# A Helical Minibinder on Acyl Carrier Protein, Mutation by Mutation

Our target was the acyl carrier protein of a diatom (Bacillariophyta), a small helical protein that carries growing acyl chains during fatty acid synthesis.

Target sequence: MNKIFNEIRTILHEKFSFHYDQIEPETKFELELGTDSLEMLELLTEFEQAFDIEISQDDIDKIIKEGKVLTIQDVIDYIKEKKVFKIN

The binder was an 89-residue minibinder that met the target through two helices.

Starting binder sequence: MTEEERRALRYREVWRRHLAKLSAENEGRIKELRERYQALKALVAALPPGSGERLAAERERDKVRDERLAVIVGLRARIKRETEREAAQ

This is the structural model for those sequences.
């Protein structure tokens, strides 16, 4: 069960008004959801709160710069990496 | 656990508290700006391309976008400052 994906989908739907059916792990933020750099910064800040992680400004800058091809799965993988470091 | 790992864990715990507090303090303003931005995006999409009304709506949308950016960037900068100050104690 992918709890991280479901929480991301809930945030995208509830806070940013995306439809549930357009949200899949392979969905690209910029190309398919149309998020701009402001929306990405806001989303990442929401994810910090939801997943109890800190996303460095350097990582935020990389994510925003390369957002065209960034997928939801890429963000899931990033969040998993940060949570594993925190747990260990 | 190494000293470095212990410091990183404490930094994240402090970050978490400041993020929650400062986000709650700014929640209403952020929500209002998000809603205004979405409404202006919808207005722009409904107006004829090149019309004076659409151009005016686009300028207003961009002003609201800049304000949203300033709020969020400022929030994150303050979280960073407060976290670094507390974590250094």
């Amino acid at each position: 069960m992918n709890k991280i994906f479901n929480e991301i989908r809930t945030i995208l739907h509830e806070k940013f008004s995306f439809h549930y059916d357009q949200i899949e792990p392979e969905t690209k933020f910029e190309l398919e959801l149309g998020t701009d750099s402001l929306e990405m910064l806001e989303l990442l800040t929401e994810f910090e709160q939801a997943f109890d992680i800190e996303i460095s400004q350097d990582d935020i800058d990389k994510i925003i710069k390369e957002g065209k091809v960034l997928t939801i799965q890429d963000v899931i993988d990033y969040i998993k990496e940060k949570k594993v470091f925190k747990i260990n | 656990m190494t000293e470095e790992e212990r410091r990183a864990l404490r930094y994240r715990e402090v970050w978490r508290r400041h993020l929650a507090k400062l986000s709650a303090e700014n929640e209403g303003r952020i929500k209002e700006l998000r809603e205004r931005y979405q409404a202006l995006k919808a207005l722009v999409a409904a107006l004829p391309p090149g019309s004076g009304e659409r151009l005016a709506a686009e300028r207003e949308r961009d002003k609201v976008r800049d304000e949203r950016l300033a709020v969020i960037v400022g929030l994150r900068a303050r979280i960073k400052r407060e976290t670094e100050r507390e974590a250094a104690q």

Every structure here was computed, and every statement about binding was read from those models; nothing was measured in a laboratory.

The site on the target mixed acidic side chains (Asp36, Glu39, Glu42, Glu48, Asp52, Glu54) with greasy ones (Phe16, Leu38, Leu41) and a few lysines, notably Lys15 and Lys86. In the starting model, the binder's first helix set Tyr11, Trp15 and Leu19 along the target's Glu48, Gln49 and Glu54, while Arg34, Tyr37 and Lys41 faced Glu42, Asp36 and Glu39. From its second helix, Arg65, Arg68, Leu69 and Ile72 covered Leu38 and Leu41, and Arg76 reached Thr45, Glu48 and Ile55. We called the best design at any moment the parent sequence, and each candidate was compared with it.

## 1. Leu19 to Asp

The first candidate carried one mutation, on the binder's first helix. Leu19 had rested against the target's Glu48 and Gln49.

If the binder took on Asp19, its engagement with the target would likely be impaired. The parent sequence stayed as it was. The model gave no trustworthy placement for the new side chain, so there were no new contacts to read. The likely reason was charge: Asp is small and negative, and Glu48 is negative too.

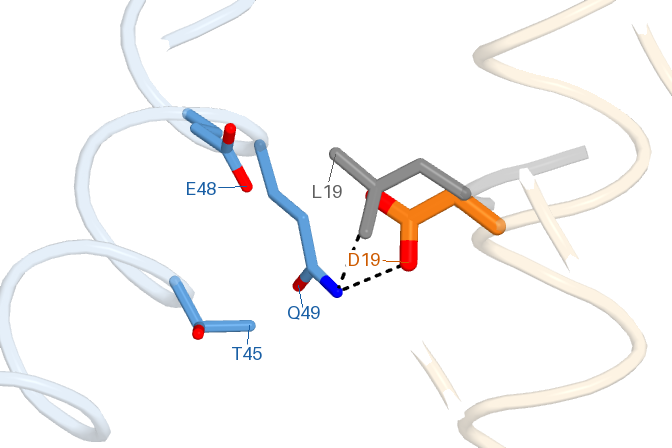
Close-up of Leu19 to Asp, with the old side chain in gray, the new one in orange, and the target's Thr45, Glu48 and Gln49 in blue. The close-ups each come from a single predicted structure, whose polar contacts are dashed; only those that persist from model to model count as bonds in the text.

## 2. Ala8 to Gln and Ser23 to Thr

Two mutations came together here, both on the first helix. Ala8 had only grazed the target's Phe85, and Ser23 had only grazed Gln49.

Set against the parent sequence, the double variant was predicted to be the inferior binder, and it was not carried forward. Neither new residue could be placed with confidence. The old contacts were so slight that they did not explain the result, and nothing told us which mutation mattered more.

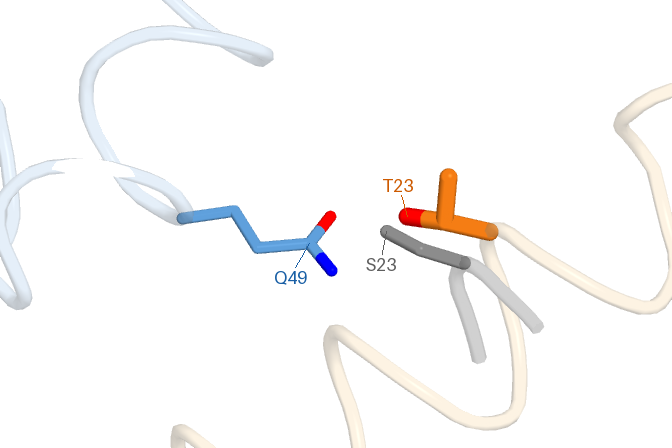
Close-up of Ser23 to Thr, with the target's Gln49.

## 3. Arg76 to Asn

We moved to the second helix. Arg76 was a busy residue: it lay against the target's Leu41, hydrogen-bonded to Thr45 and to the backbone of Ile55, and formed a salt bridge with Glu48.

The predicted effect of Asn76 on binding was detrimental, and the parent sequence kept its arginine. The model did not settle on a dependable position for the variant. Asn is shorter and uncharged, so it probably could not replace the salt bridge to Glu48.

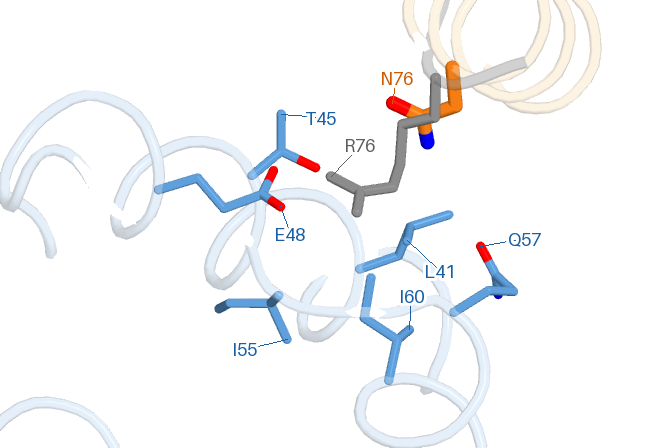
Close-up of Arg76 to Asn, the variant laid onto the earlier design's pose, with the target's Leu41, Thr45, Glu48, Ile55, Gln57 and Ile60.

## 4. Arg65 to Lys

This mutation kept the positive charge. Arg65, also on the second helix, had paired with the target's Asp36 and lain over Leu38.

Lys65 appeared detrimental to predicted binding, and the parent sequence was unchanged. Again the new side chain had no reliable placement. Since both residues are positive, charge alone did not explain the loss; the different shape of the lysine side chain may have suited this spot less well.

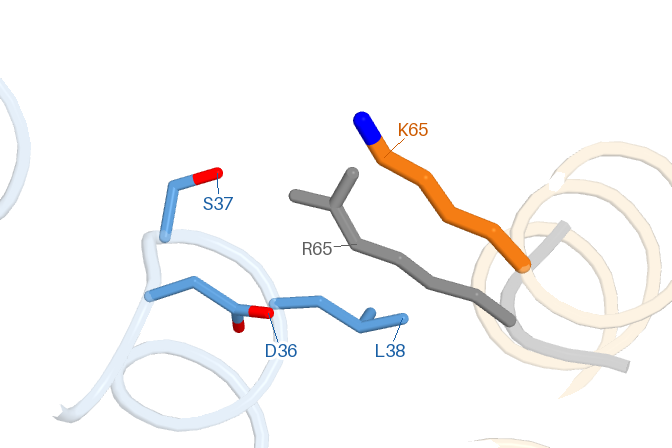
Close-up of Arg65 to Lys, with the target's Asp36, Ser37 and Leu38.

## 5. Tyr11 to Asn

Near the start of the first helix, Tyr11 had packed against the target's Glu54.

When Asn11 was modeled, the complex with the target was predicted to be destabilized. Tyr11 therefore stayed in the parent sequence. No firm contacts could be assigned to the asparagine. It lacks the broad ring of tyrosine, so a loss of packing surface beside Glu54 was the likely cause.

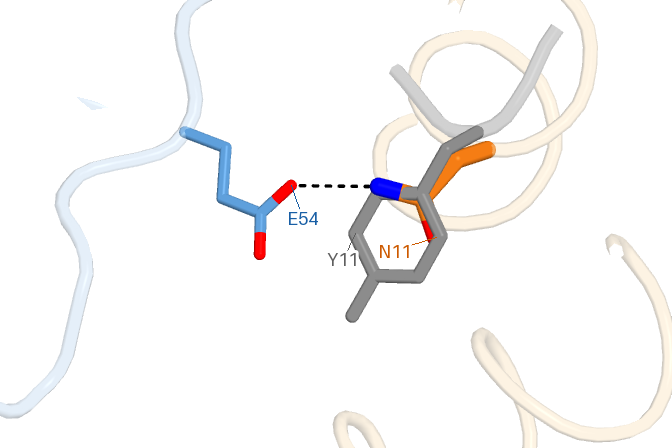
Close-up of Tyr11 to Asn, with the target's Glu54.

## 6. Arg76 to Met

We returned to position 76, where Arg76 still held its contacts with the target's Leu41, Thr45, Glu48 and Ile55. Methionine is long and flexible, but neutral.

With Met76, the binder likely ranked below the parent sequence, which went forward unaltered. The variant's own contacts remained uncertain. Met could in principle still cover Leu41, but it cannot form a salt bridge with Glu48, and that missing charge was the probable cost.

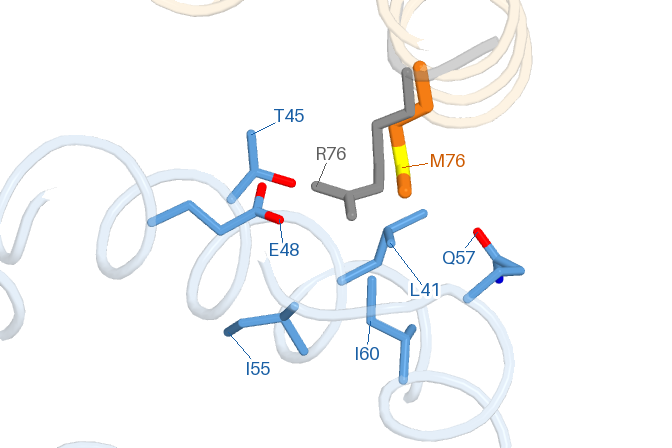
Close-up of Arg76 to Met, the variant laid onto the earlier design's pose, with the target's Leu41, Thr45, Glu48, Ile55, Gln57 and Ile60.

## 7. Arg76 to His

The same arginine, with the same partners on the target, was now exchanged for histidine, which is polar and only sometimes charged.

If the binder took on His76, its engagement with the target would likely be impaired. Arg76 was retained. The model could not place the histidine convincingly. Asn, Met and His all lack arginine's combination of length and lasting positive charge, which probably explained why none of them served here.

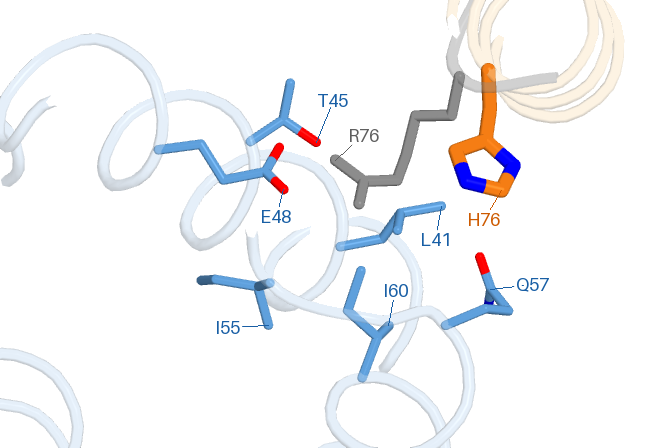
Close-up of Arg76 to His, the variant laid onto the earlier design's pose, with the target's Leu41, Thr45, Glu48, Ile55, Gln57 and Ile60.

## 8. Leu19 to Phe

Back on the first helix, Leu19 still sat against the target's Glu48 and Gln49. This mutation put an aromatic ring in its place.

Set against the parent sequence, the Phe19 variant was predicted to be the superior binder, and it became the new parent. Phe19 kept both neighbors and added Thr45. Elsewhere, the binder's Arg12 gained salt bridges with Asp52 and Glu54. The larger side chain probably filled more of the space beside Thr45.

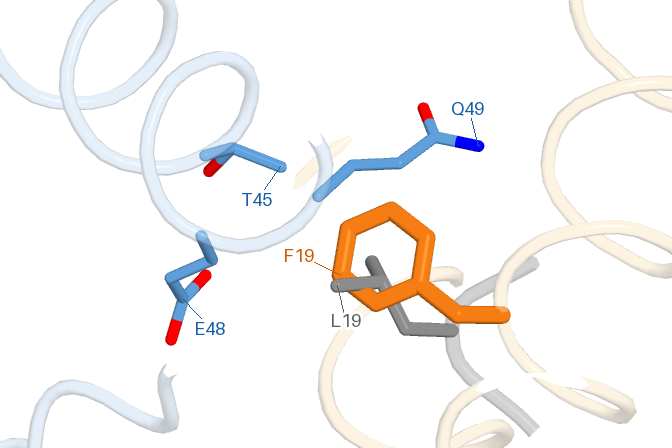
Close-up of Leu19 to Phe, with the target's Thr45, Glu48 and Gln49.

## 9. Ile30 to Leu and Gln38 to Arg

This candidate paired two mutations farther along the first helix. Ile30 had made no steady contact with the target, and Gln38 had only brushed Glu39.

The predicted effect of the pair on binding was favorable, so both Leu30 and Arg38 entered the parent sequence. Leu30 just grazed the target's Glu42, and Arg38 packed against Ser17. The binder's Tyr11 lost a hydrogen bond to Glu54. Arginine's greater length may have let it reach more of the target, but the two mutations were never separated.

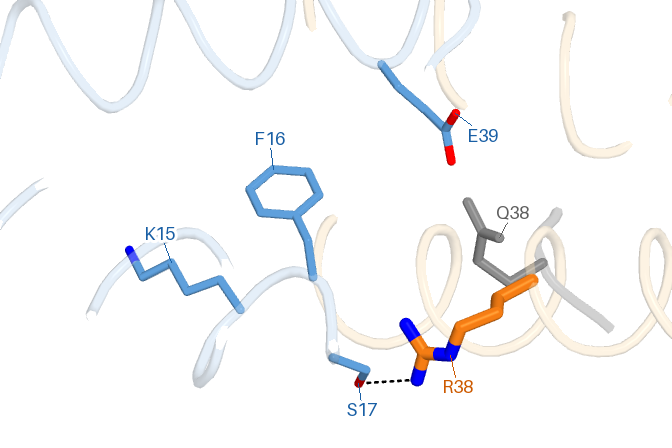
Close-up of Gln38 to Arg, with the target's Lys15, Phe16, Ser17 and Glu39.

## 10. Val73 to Trp and Arg76 to Asn

On the second helix, Val73 had lightly touched the target's Leu41. Arg76 had its usual set: Leu41, Thr45, Glu48 and the backbone of Ile55.

The pair appeared strongly detrimental to predicted binding, and neither mutation was kept. No usable placement emerged for either residue. Asn76 had already been unfavorable alone in the starting design, so losing the arginine's charge probably contributed. How much the bulky tryptophan added could not be told.

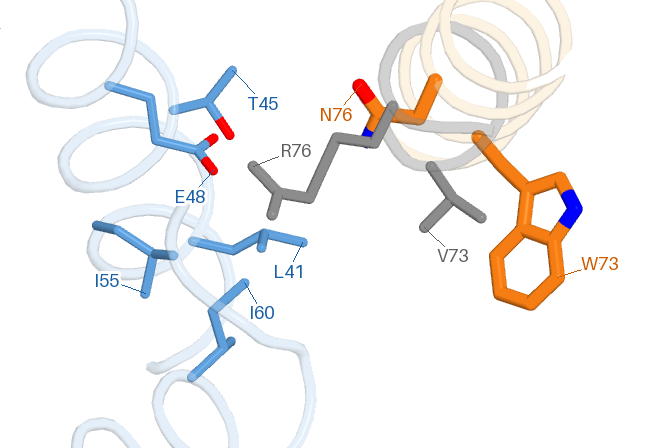
Close-up of Arg76 to Asn and Val73 to Trp, the variant laid onto the earlier design's pose, with the target's Leu41, Thr45, Glu48, Ile55 and Ile60.

## 11. Phe19 to Leu and Arg34 to Asn

One mutation restored the original Leu19 in place of Phe19, which had packed on the target's Thr45, Glu48 and Gln49. The other removed Arg34, which had bridged to Glu42, hydrogen-bonded to the backbone of Lys15, and lain against Lys15, Phe16 and Glu42.

When the pair was modeled, the complex was predicted to be strongly destabilized. Phe19 and Arg34 both stayed. The new residues had no dependable contacts. Asn34 is neutral and shorter, so losing the charge pairing with Glu42 was a plausible part of the damage, with the smaller Leu19 perhaps adding to it.

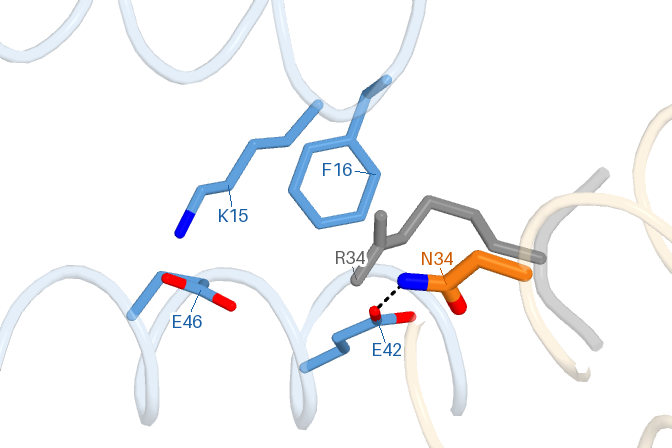
Close-up of Arg34 to Asn, with the target's Lys15, Phe16, Glu42 and Glu46.

## 12. Arg68 to Tyr

Arg68, in the second helix, had packed on the target's Leu38 and formed a salt bridge with Glu42. This mutation gave up the charge for an aromatic ring with a hydroxyl group.

With Tyr68, the binder likely ranked far above the parent sequence, and it became the new parent. Tyr68 packed on both Leu38 and Glu42 and hydrogen-bonded to Glu42. The binder's Tyr37 also gained packing on Asp36, Leu38 and Glu39. Tyrosine probably suited this mixed spot because its ring could cover Leu38 while its hydroxyl kept a polar link to Glu42.

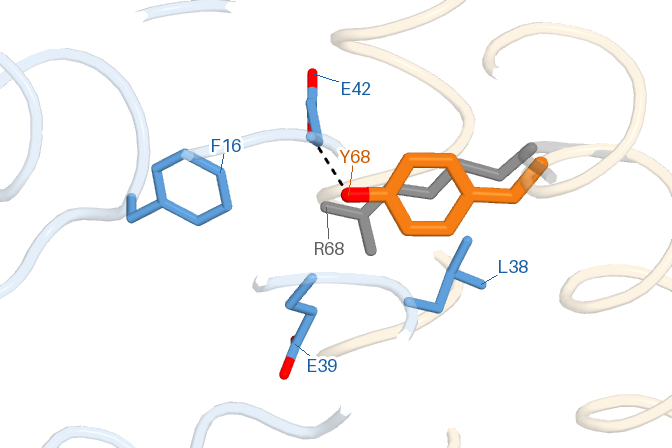
Close-up of Arg68 to Tyr, with the target's Phe16, Leu38, Glu39 and Glu42.

## 13. Arg65 to Lys

We had met this mutation before, but its surroundings had changed. In the current parent sequence, Arg65 still lay over the target's Leu38 but no longer paired with Asp36.

If the binder took on Lys65, its engagement with the target would likely be preserved. The parent sequence nonetheless kept Arg65. Lys65 also packed on Leu38, while the binder's Arg12 lost a hydrogen bond to the backbone of Asp52. With no salt bridge to Asp36 left to disturb, the exchange may simply have cost less than before.

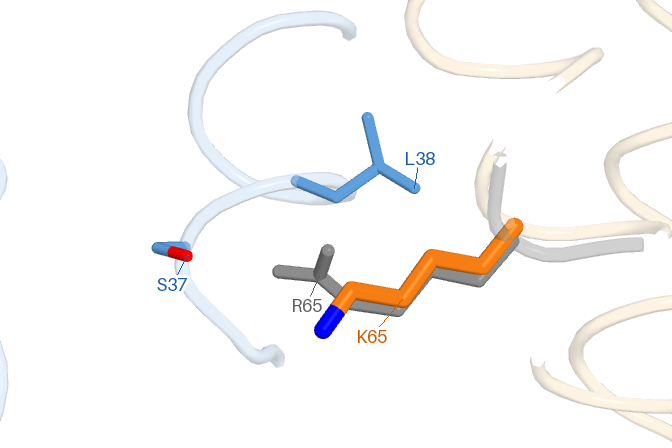
Close-up of Arg65 to Lys, with the target's Ser37 and Leu38.

## 14. Phe19 to Met and Tyr68 to Arg

Here Phe19, packed on the target's Thr45, Glu48 and Gln49, became methionine. Tyr68, which packed on Leu38 and Glu42 and hydrogen-bonded to Glu42, went back to arginine.

Set against the parent sequence, the double variant was predicted to be the inferior binder, and both aromatic residues remained. Met19 no longer touched Thr45. Arg68 regained its salt bridge with Glu42, yet Tyr37 lost its packing on Asp36, Leu38 and Glu39. The loss of two aromatic rings was the likely reason, though their shares could not be divided.

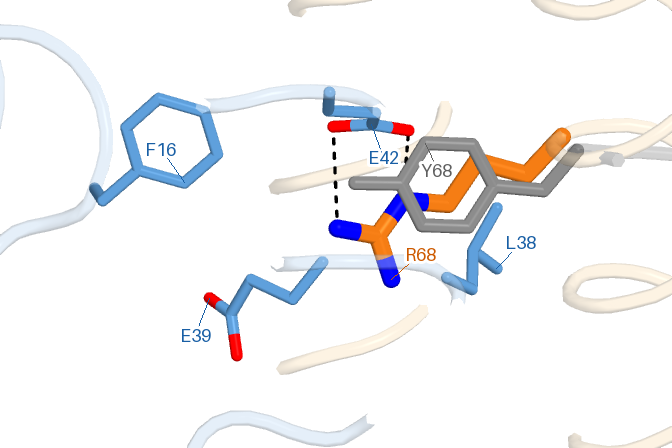
Close-up of Tyr68 to Arg, with the target's Phe16, Leu38, Glu39 and Glu42.

## 15. Trp15 to Arg and Leu30 to Ile

On the first helix, Trp15 had packed against the target's Glu54, and Leu30 had barely met Glu42. The second mutation restored the original isoleucine.

The predicted effect of the pair on binding was favorable, and Arg15 and Ile30 joined the parent sequence. Arg15 formed salt bridges with Glu48 and Glu54, hydrogen-bonded to the backbone of Ile53, and still packed on Glu54. Ile30 now packed on Glu42. Some contacts made by Arg12 and Arg16 disappeared. A positive charge between two glutamates probably helped, although Ile30 may have shared in the gain.

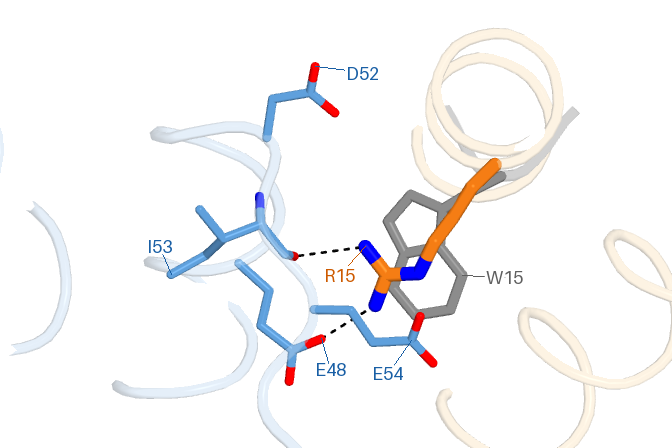
Close-up of Trp15 to Arg, with the target's Glu48, Asp52, Ile53 and Glu54.

## 16. Ile30 to Val

Ile30 packed on the target's Glu42, and this mutation trimmed it slightly.

Val30 appeared inconsequential for predicted binding, so the parent sequence kept Ile30. Valine packed on Glu42 as well, and the binder's Arg12 no longer sat close to the like-charged Lys86. The two side chains are similar in size and both are greasy, which probably made them interchangeable here.

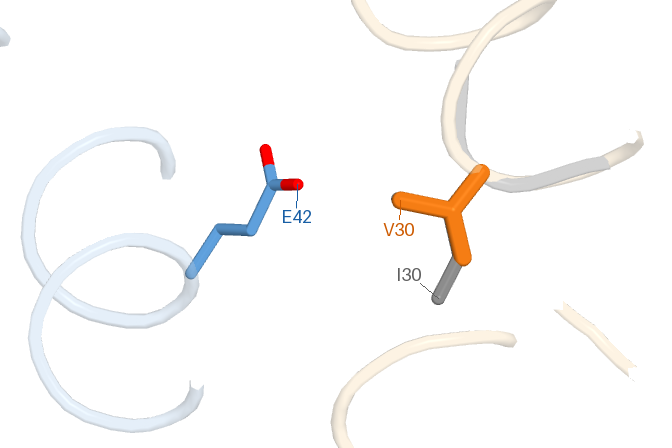
Close-up of Ile30 to Val, with the target's Glu42.

## 17. Leu69 to Ile

On the second helix, Leu69 rested on the target's Leu38. Isoleucine has the same size and the same greasy character, with its branch in a different place.

When Ile69 was modeled, the complex was predicted to be unaffected, and Leu69 was retained. Ile69 made the same contact with Leu38. One greasy side chain had probably replaced another at no real cost.

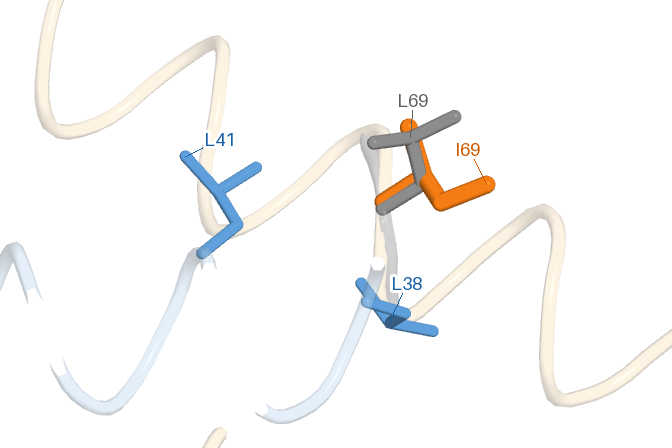
Close-up of Leu69 to Ile, with the target's Leu38 and Leu41.

## 18. Tyr68 to Trp and Leu75 to Ala

Tyr68 packed on the target's Leu38 and Glu42 and hydrogen-bonded to Glu42. Leu75, nearby on the same helix, scarcely touched Thr45.

With both mutations, the binder likely ranked below the parent sequence, which stayed in place. Trp68 covered Leu38, Glu39 and Glu42 but lost the hydrogen bond, and Ala75 touched nothing steadily. Ile30 and Arg34 both lost their packing on Glu42. The missing hydrogen bond was a plausible cause, but the change at position 75 clouded the reading.

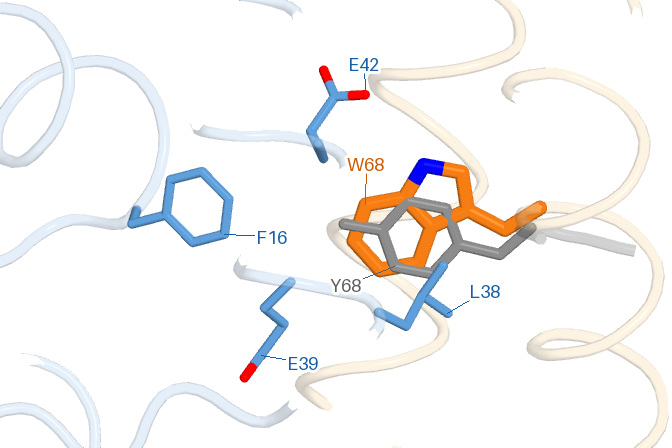
Close-up of Tyr68 to Trp, with the target's Phe16, Leu38, Glu39 and Glu42.

## 19. Arg12 to Asp and Arg16 to Tyr

Both arginines, on the first helix, formed salt bridges with the target's Asp52. Arg12 also packed on Lys86, despite the like charge.

If the binder took on this pair, its engagement with the target would likely be preserved, and the parent sequence kept both arginines. Asp12 still packed on Lys86, and Tyr16 packed on Asp52. Both salt bridges were gone, but so was the crowding of like charges at Lys86, and these effects may have balanced.

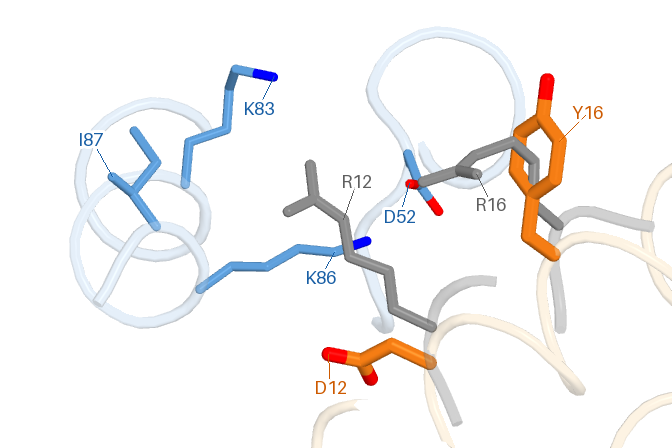
Close-up of Arg12 to Asp and Arg16 to Tyr, with the target's Asp52, Lys83, Lys86 and Ile87.

## The best design, and what this target wants

The best design was the parent sequence that emerged from candidate 15. It differed from the start by Trp15 to Arg, Leu19 to Phe, Gln38 to Arg and Arg68 to Tyr; position 30 had returned to isoleucine. It was predicted to bind far better than the starting design.

Final binder sequence: MTEEERRALRYREVRRRHFAKLSAENEGRIKELRERYRALKALVAALPPGSGERLAAERERDKVRDEYLAVIVGLRARIKRETEREAAQ

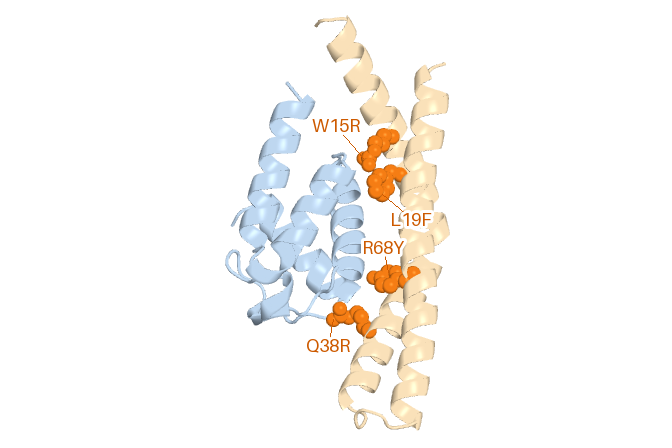
The whole final complex, with the target in pale blue, the binder in pale orange, and the side chains that differ from the start as orange spheres.

What did the predictions favor? At position 68, beside the target's Leu38 and Glu42, they favored tyrosine, which offers both a ring and a hydroxyl. Arginine did much worse there, and tryptophan fell short in a pair. At position 19, near Thr45, Glu48 and Gln49, they favored phenylalanine over leucine, and aspartate was a poor choice.

At position 76, arginine was worth keeping for Thr45, Glu48 and Ile55: Asn, Met and His all lost ground. Arginine also looked well placed at 34, facing Glu42, and at 15, between Glu48 and Glu54, though each was tested only alongside another mutation. The same doubt covered Arg38. Tyr11 was better kept than cut to asparagine.

Other positions were more forgiving. Ile or Val served at 30, and Leu or Ile at 69, over Leu38. Lysine replaced Arg65 without loss only in the later background. Even the arginines at 12 and 16 could be exchanged together, so not every salt bridge to this acidic surface carried weight.

The things to avoid, then, were a negative charge beside Glu48, a short or neutral side chain at 76, and the assumption that more positive charge always helps. Where Leu38 and Glu42 meet, a polar aromatic residue was the stronger prediction.